# Editing a minibinder against a YHS domain-containing protein

The target was a YHS domain-containing protein from Pseudomonadota.

Target sequence: MTLTRRRAIAIALASMTAGFPVLAEELISTDSSNLALSGYDPVAYFTQSKPVEGSPDINLEWQGANWQFASPEHRAMFADNPDKYAPRYGGFCAGGMSLGRKTVVDPEAWMIVDGKLFMGGSHGAIAYMEKDTDEKIAKADKNWETLGVTN

Starting minibinder: SKEERILAKGVNDFERLFIKELGDELTYEDQQHLKAIGQKVHRLFGKNFSKKFLKELRKFLKEKAKTFKNKKQKKVFKRLSRKLIRKLAKELA

The predicted pose of the binder on its target:
């Protein structure tokens, strides 16, 4: 092997092993324990119309993140149809997403529109989304096409 | 172990409260920085966690508070760090 080939191989391996230029974008918003939605039960927003903390003993791994539920029944519902119950945009703020940003959320700031769960970084972000809702959701959906993929 | 779960819950609550108190003032980079600190706590202290590690954890968090440039973020981090240490000390007694 010539010096040029060894240098090219070393550069390629360093890029692959370093991983810094190809860091994957976060698909599910999680904390340091890989916990989604701060451990709040995503199903409870639909069944109880309020934020409910899940239990660390009632959990499920989905899309590389750990999700917690208030009951085994809610875990089963999520497992059967995760796309129905998971918050849109990986659990990032919908208002931020409409503006092209990933922002983590407050589990207390939420809304359901057309059977889909949207989270906000604050109650103000939800109030923002409640105005011109369909247009802002369309913007968020479009921005998620870019921000919600790793390549 | 029970002690490892106590630590994990304490760190998770710390992160949640930090984010809630600062709200929209946190950039995504700030949130990833906080997450990286929490990940290091789990790595350094999580295995075989016990009350004998509280002094070292307190020192670690005090040093990590210095990595926040924003004065309000640093202040909130320090206060929540003290709260975390007190809660862990009580629960591990």
């Amino acid at each position: 092997m010539t010096l040029t080939r060894r240098r090219a191989i070393a550069i390629a391996l360093a890029s692959m092993t370093a991983g810094f230029p190809v860091l994957a974008e976060e698909l599910i918003s999680t904390d340091s324990s890989n916990l989604a939605l701060s451990g709040y039960d995503p199903v409870a927003y639909f069944t109880q119309s309020k934020p409910v903390e899940g239990s660390p003993d009632i959990n499920l791994e989905w899309q590389g993140a750990n999700w917690q539920f208030a009951s085994p029944e809610h875990r089963a519902m999520f497992a059967d149809n995760p796309d129905k119950y998971a918050p849109r945009y990986g659990g990032f703020c919908a208002g931020g997403m409409s503006l092209g940003r990933k922002t983590v959320v407050d589990p207390e700031a939420w809304m359901i529109v057309d059977g889909k769960l949207f989270m906000g970084g604050s109650h103000g972000a939800i109030a923002y989304m409640e105005k011109d809702t369909d247009e802002k959701i369309a913007k968020a959906d479009k921005n998620w096409e870019t921000l919600g993929v790793t390549n | 172990s029970k002690e490892e779960r106590i630590l994990a819950k304490g760190v998770n609550d710390f992160e949640r409260l930090f984010i809630k108190e600062l709200g929209d003032e946190l950039t995504y980079e700030d949130q990833q920085h906080l997450k990286a600190i929490g990940q290091k706590v789990h790595r350094l202290f999580g295995k075989n966690f016990s009350k004998k590690f509280l002094k070292e954890l307190r020192k670690f968090l005090k040093e990590k508070a210095k990595t926040f440039k924003n004065k309000k973020q640093k202040k909130v981090f320090k206060r929540l760090s003290r709260k975390l240490i007190r809660k862990l000390a009580k629960e591990l007694a």

All structures and effects on binding described here are a computational model's estimates, presumably reasonable but not measured.

## 1. Candidate N12L, E15F, Q31I

In the starting design, which served as the initial reference, binder residues Asn12, Glu15 and Gln31 hydrogen-bonded to the target's Ser33, Ser32 and Val104 backbone, respectively. Making all three hydrophobic was predicted to destabilize the complex severely, and the edits were dropped. No reliable binding pose emerged. The new side chains cannot form those hydrogen bonds, a plausible cause, though their separate effects were unresolved here.

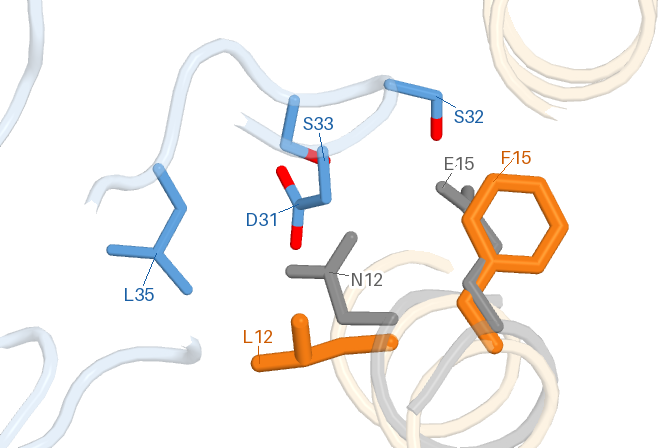
N12L and E15F laid onto the reference pose, with old side chains in gray, new ones in orange, and target residues Asp31, Ser32, Ser33 and Leu35 in blue. Each close-up shows one of several predicted models, with close polar atoms joined by dashes; the text counts only contacts that most of the models share.

## 2. Candidate Y28L

Tyr28, on the binder's second helix, hydrogen-bonded to target Glu26 and rested against Phe92 and Lys102. Leucine was expected to reduce affinity sharply, so tyrosine stayed. The candidate could not be placed with confidence. Hydrophobicity alone was apparently insufficient without tyrosine's broad ring and hydroxyl group.

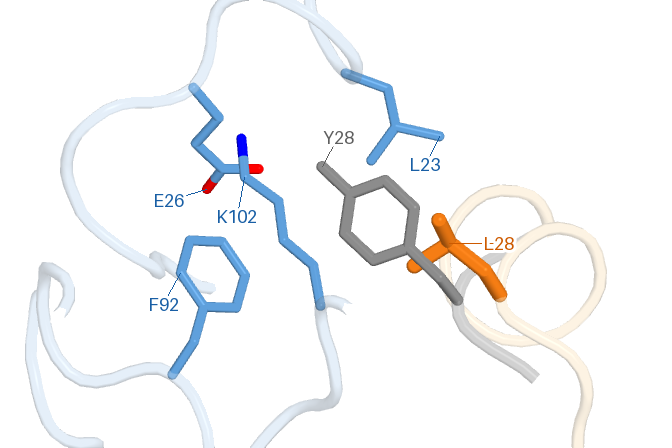
Y28L beside target residues Leu23, Glu26, Phe92 and Lys102.

## 3. Candidate K35I

Binder Lys35 formed a salt bridge with target Glu26, hydrogen-bonded to the side chain and backbone of Thr30, and lay against Asp31 and Ser32. The isoleucine candidate was predicted to bind far worse and was discarded. Its position on the target was uncertain, probably because a short hydrocarbon cannot replace an ammonium group among oxygen atoms.

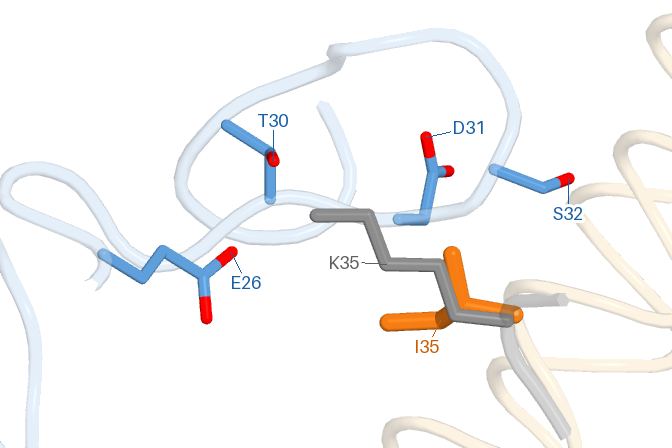
K35I laid onto the reference pose near target Glu26, Thr30, Asp31 and Ser32.

## 4. Candidate N12R

Arginine replaced binder Asn12, the first-helix residue hydrogen-bonded to target Ser33. Predicted affinity was essentially unchanged, and the reference stood. Arg12 only grazed the target's Asp31, Leu35, Ser38 and Gln68. The Ser33 bond therefore seemed dispensable, at least when a long polar side chain filled the position.

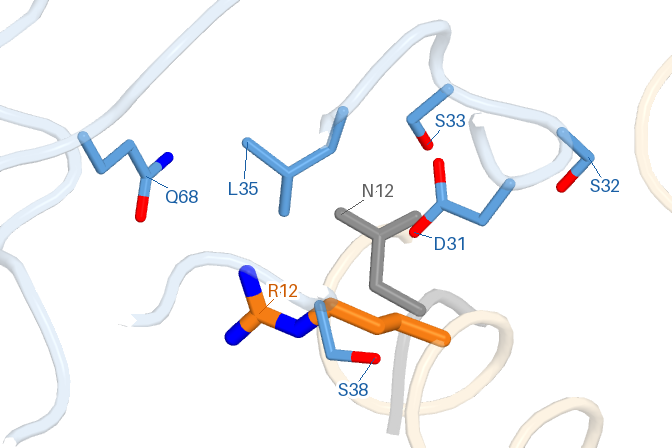
N12R among target residues including Asp31, Ser33, Leu35, Ser38 and Gln68.

## 5. Candidate K35T

This edit put threonine in place of binder Lys35, the link to target Glu26 and Thr30. It was predicted to destabilize the complex greatly and was not kept. No dependable pose was found. Since a small polar residue fared as isoleucine had, lysine's reach, charge or both probably mattered.

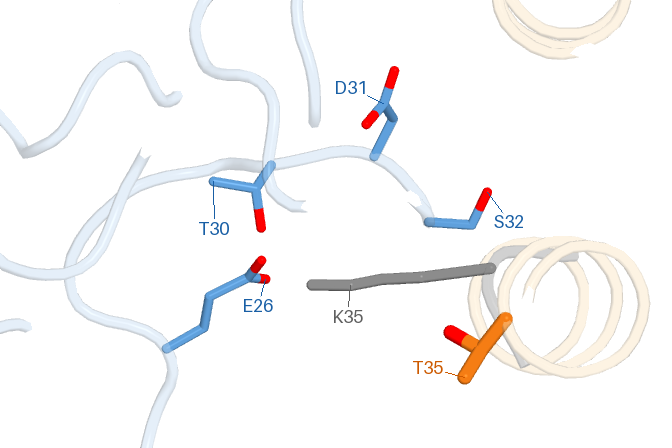
K35T overlaid on the reference pose, with target Glu26, Thr30, Asp31 and Ser32.

## 6. Candidate E4K, G38A, F53N

Binder Gly38 lightly brushed target Ser32, while the binder's Glu4 and Phe53 had no steady partner on the target. Together the edits were expected to reduce affinity steeply, and none was retained. The binding arrangement became uncertain. Alanine may have crowded target Ser32, or losing phenylalanine may have loosened the binder's fold, but no edit was isolated.

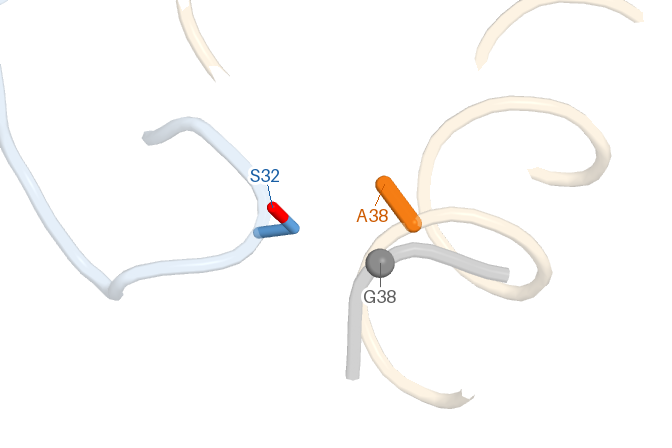
G38A next to target Ser32.

## 7. Candidate R16L

Arg16, on the binder's first helix, leaned against target Ser38. With leucine there, the design was predicted to bind much worse, so arginine remained. The model settled on no convincing complex. The modest original contact hardly explains so large a loss, although arginine's length or charge may suit this rather acidic site.

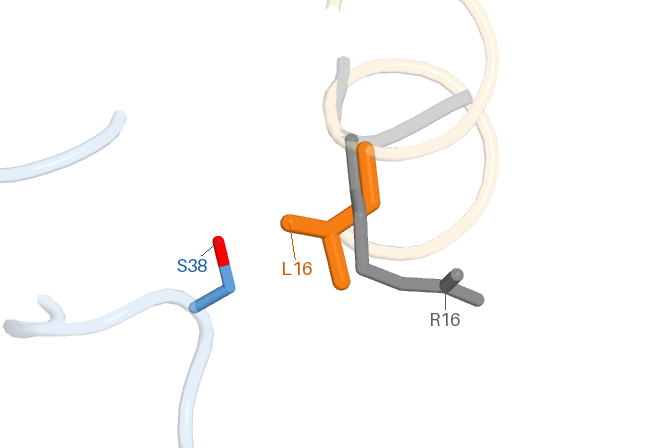
R16L laid onto the reference pose beside target Ser38.

## 8. Candidate E15G

Binder Glu15 hydrogen-bonded to both the backbone and side chain of target Ser32, while lying near the like charge of Asp31. Glycine was predicted to destabilize the complex heavily and was rejected. No trustworthy pose remained. Any relief from repulsion was presumably outweighed by the lost hydrogen bonds, perhaps compounded by glycine's tendency to weaken helices.

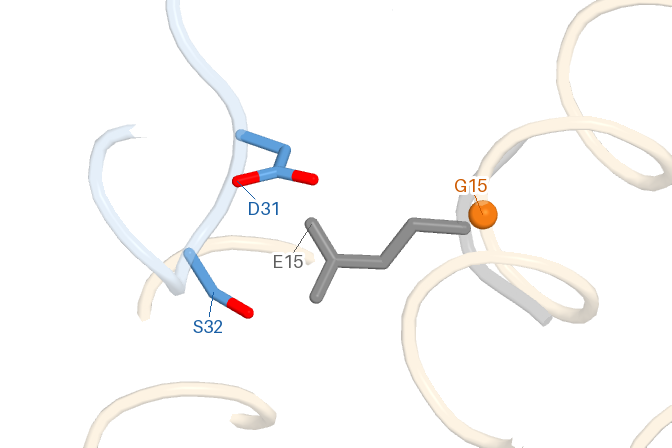
E15G overlaid on the reference pose near target Asp31 and Ser32.

## 9. Candidate R16P, I19K, Y28Q

On the binder, Arg16 touched target Ser38, Ile19 met target Val104, and Tyr28 engaged target Glu26, Phe92 and Lys102. A large drop in expected affinity followed their replacement, leaving the reference unchanged. The candidate had no well-defined placement. Each edit could have contributed: proline disrupts helices, lysine brings charge to a hydrophobic contact, and glutamine lacks an aromatic ring.

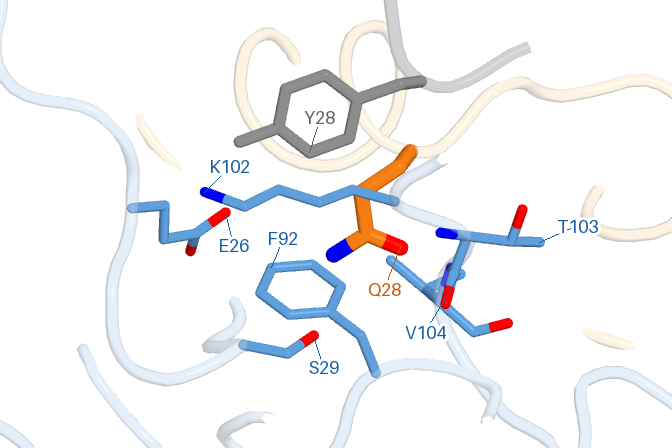
Y28Q laid onto the reference pose among target residues including Glu26, Phe92, Lys102 and Val104.

## 10. Candidate N12K

Lysine took the place of binder Asn12, the partner of target Ser33. The candidate was predicted to bind about as well as the reference, which was retained. Lys12 lay against target Leu35 and formed a salt bridge with Glu53. The pose shifted, bringing binder Gln31 against target Thr103 and costing binder Lys35 its hydrogen bond to the target's Thr30 backbone. Gains and losses may have cancelled.

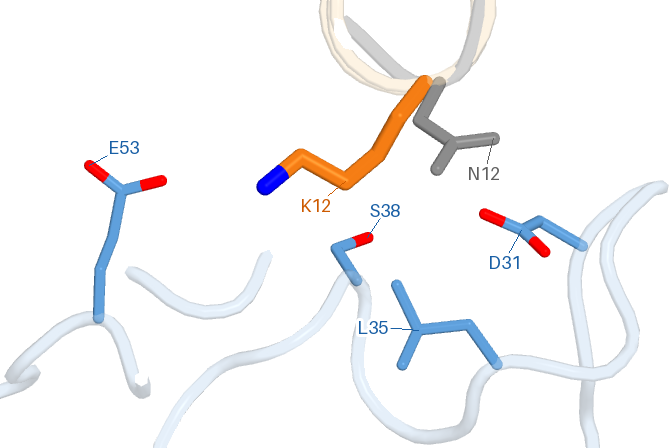
N12K with the old binder laid onto the new pose, near target Asp31, Leu35, Ser38 and Glu53.

## 11. Candidate L26Q

Leu26 sat in a binder loop and made no steady contact with the target. Glutamine was predicted to stabilize the complex, and this candidate became the reference. Gln26 had no lasting target contact either, so the contacts did not explain the gain. A polar residue may simply have suited the loop better.

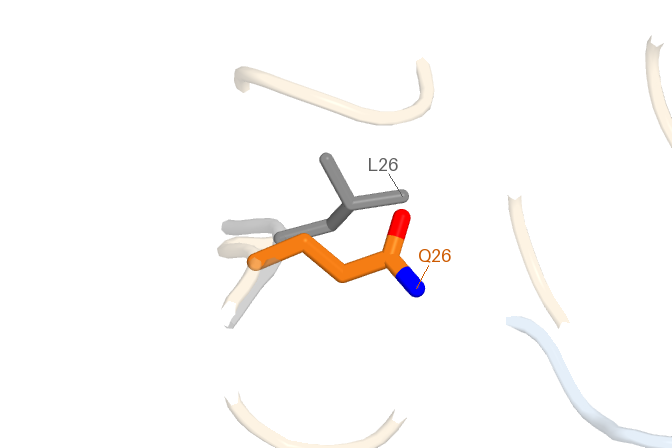
L26Q, with no target residue close enough to be drawn.

## 12. Candidate Q31V

Binder Gln31 rested on target Val104 and hydrogen-bonded to its backbone. Valine was expected to reduce affinity greatly and was not adopted. The model could not position this candidate reliably. Valine's short side chain cannot make that hydrogen bond, and its branching is unfavorable in helices; either could have mattered, as with isoleucine in candidate 1.

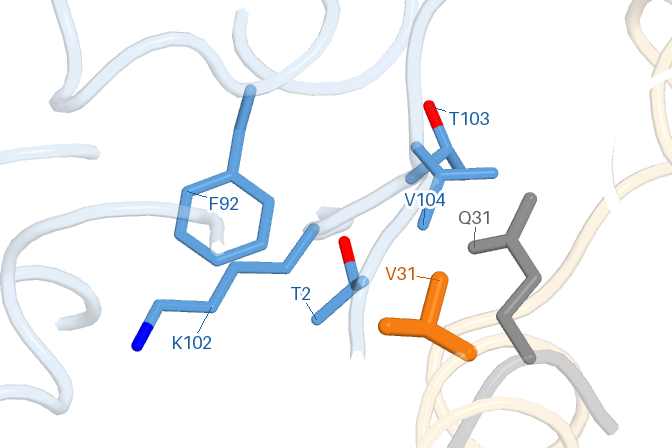
Q31V near target residues including Phe92, Lys102, Thr103 and Val104.

## 13. Candidate E15L

Leucine replaced binder Glu15, which still touched and hydrogen-bonded to target Ser32. Much worse binding was predicted, and glutamate was kept. No credible pose resulted. Unlike glycine, leucine offers bulk and favors helices, so the shared outcome pointed to the carboxylate's hydrogen bonds as the likely requirement.

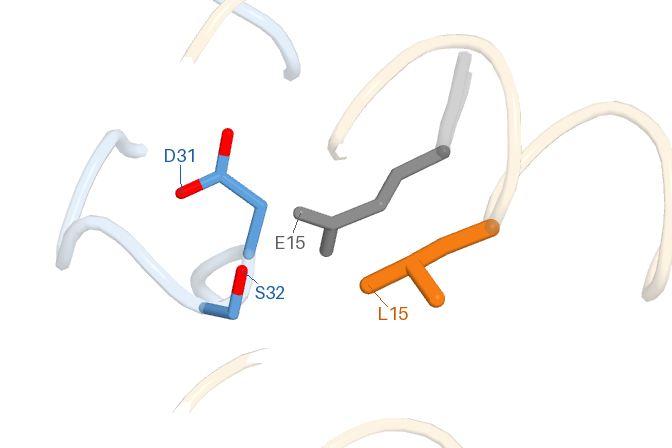
E15L beside target Asp31 and Ser32.

## 14. Candidate F14M, K40E, R43A

Phe14 on the binder's first helix, and Lys40 and Arg43 on its second, all lacked steady target contacts. The combined edits were expected to enhance affinity greatly and joined L26Q in the new reference. None of the new side chains engaged the target consistently, leaving the gain unexplained by contacts. Altered internal packing or surface charge may have helped position the binding helices, but no single edit could be credited.

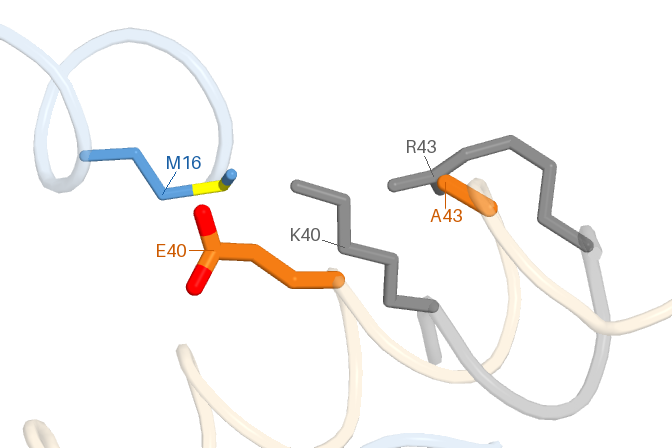
K40E and R43A, with target Met16.

## 15. Candidate H42S

Binder His42 lay against target Ser32 and hydrogen-bonded to both Ser32 and Ser33. Shortening it to serine was predicted to destabilize the complex substantially, so histidine stayed. Ser42 made no steady target contact, and binder Lys20 lost its packing against target Asp106. Serine can form hydrogen bonds but was probably too short to span the gap.

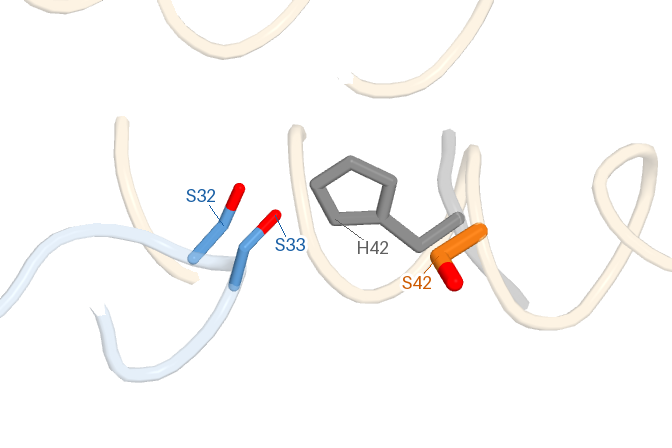
H42S near target Ser32 and Ser33.

## 16. Candidate N12L

In the current reference, binder Asn12 touched target Asp31 as well as hydrogen-bonding to Ser33. The leucine candidate was predicted to bind far worse and was set aside. Leu12 settled against target Leu35 and Ser38, binder Arg16 reached target Tyr40, and binder Asp13 no longer lay near the like charge of target Glu53. However, binder Glu15 and Lys20 lost their packing on target Ser32 and Asp106, respectively. The position seemed to prefer polarity, since arginine and lysine had been tolerated, albeit in an earlier reference.

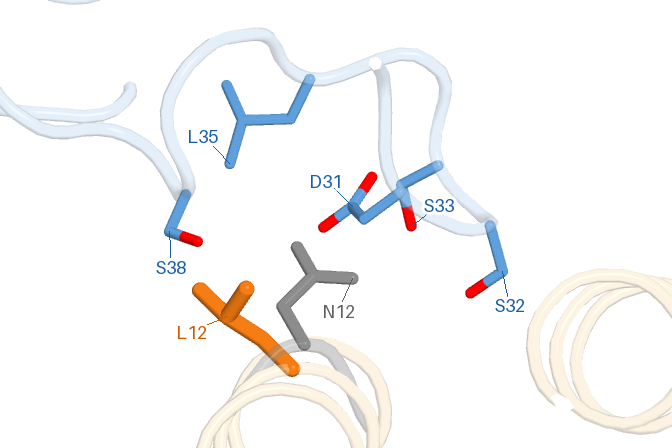
N12L among target Asp31, Ser32, Ser33, Leu35 and Ser38.

## 17. Candidate K9L, E15L, K20Y

Binder Lys9 formed a salt bridge with target Glu53, binder Lys20 paired with target Asp106 and Glu108, and binder Glu15 held target Ser32. Replacing all three was expected to reduce affinity drastically, and the reference stood. The binding geometry was left unresolved. E15L alone had already caused a large predicted loss, so the cost of removing the salt bridges could not be judged.

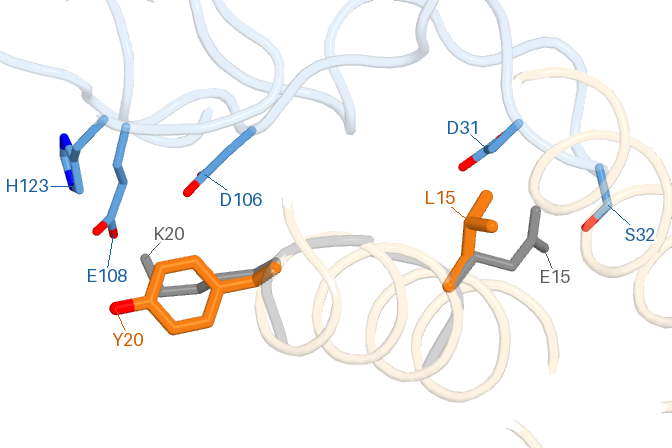
K20Y and E15L laid onto the reference pose near target Asp31, Ser32, Asp106, Glu108 and His123.

## 18. Candidate N12S, G38F, E91K

Binder Asn12 contacted target Asp31 and Ser33, binder Gly38 skimmed target Ser32, and binder Glu91 had no steady target contact. The edits were predicted to destabilize the complex strongly and were discarded. Ser12 only brushed target Asp31, Leu35 and Ser38, Phe38 scarcely met target Ser32, and Lys91 found no target partner. Binder Lys20 also lost its packing against target Asp106. Weaker contact at position 12 or added bulk at 38 may have been responsible.

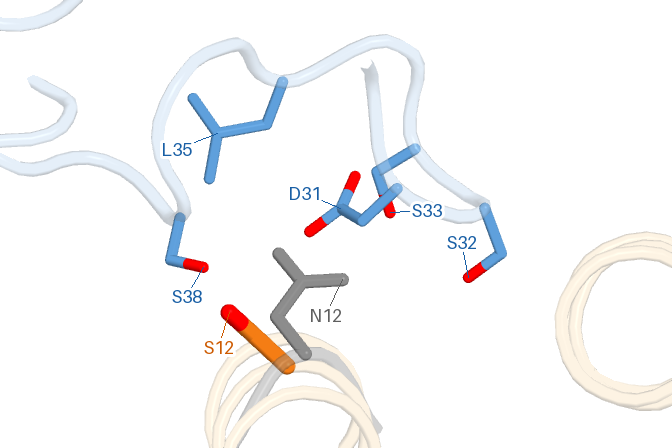
N12S beside target Asp31, Ser32, Ser33, Leu35 and Ser38.

## The final design and what the predictions favor

The best design was candidate 14, which carried F14M, L26Q, K40E and R43A and was predicted to bind far better than the start, with a confidently modelled interface.

Final sequence: SKEERILAKGVNDMERLFIKELGDEQTYEDQQHLKAIGQEVHALFGKNFSKKFLKELRKFLKEKAKTFKNKKQKKVFKRLSRKLIRKLAKELA

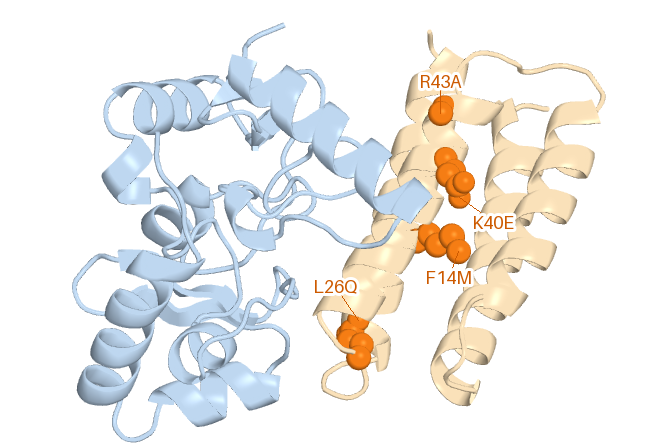
The final complex, with the target in pale blue, the binder in pale orange, and side chains that differ from the start as orange spheres.

The predictions favor a largely polar interface carried by two binder helices. Glu15 and His42 supply hydrogen bonds to the target loop around Ser32, while binder Lys35 extends a positive charge to target Glu26 and Thr30. Binder Tyr28 offers a hydroxyl to target Glu26 and a ring to the Phe92, Lys102 and Val104 patch, where binder Gln31 adds an amide for the backbone. Arginine is favored over leucine at binder position 16, and position 12 appears to accept asparagine or a long basic residue. The binder's hydrophobic Ile19 and salt-bridging Lys9 and Lys20 also line the modelled interface, though none was edited alone.

The predictions argue against shortening the polar contact residues or making them hydrophobic, and, less certainly, against enlarging binder Gly38. They favor keeping this binding face intact and exploring the positions around it, since the predicted gains here all came from edits that made no steady contact with the target.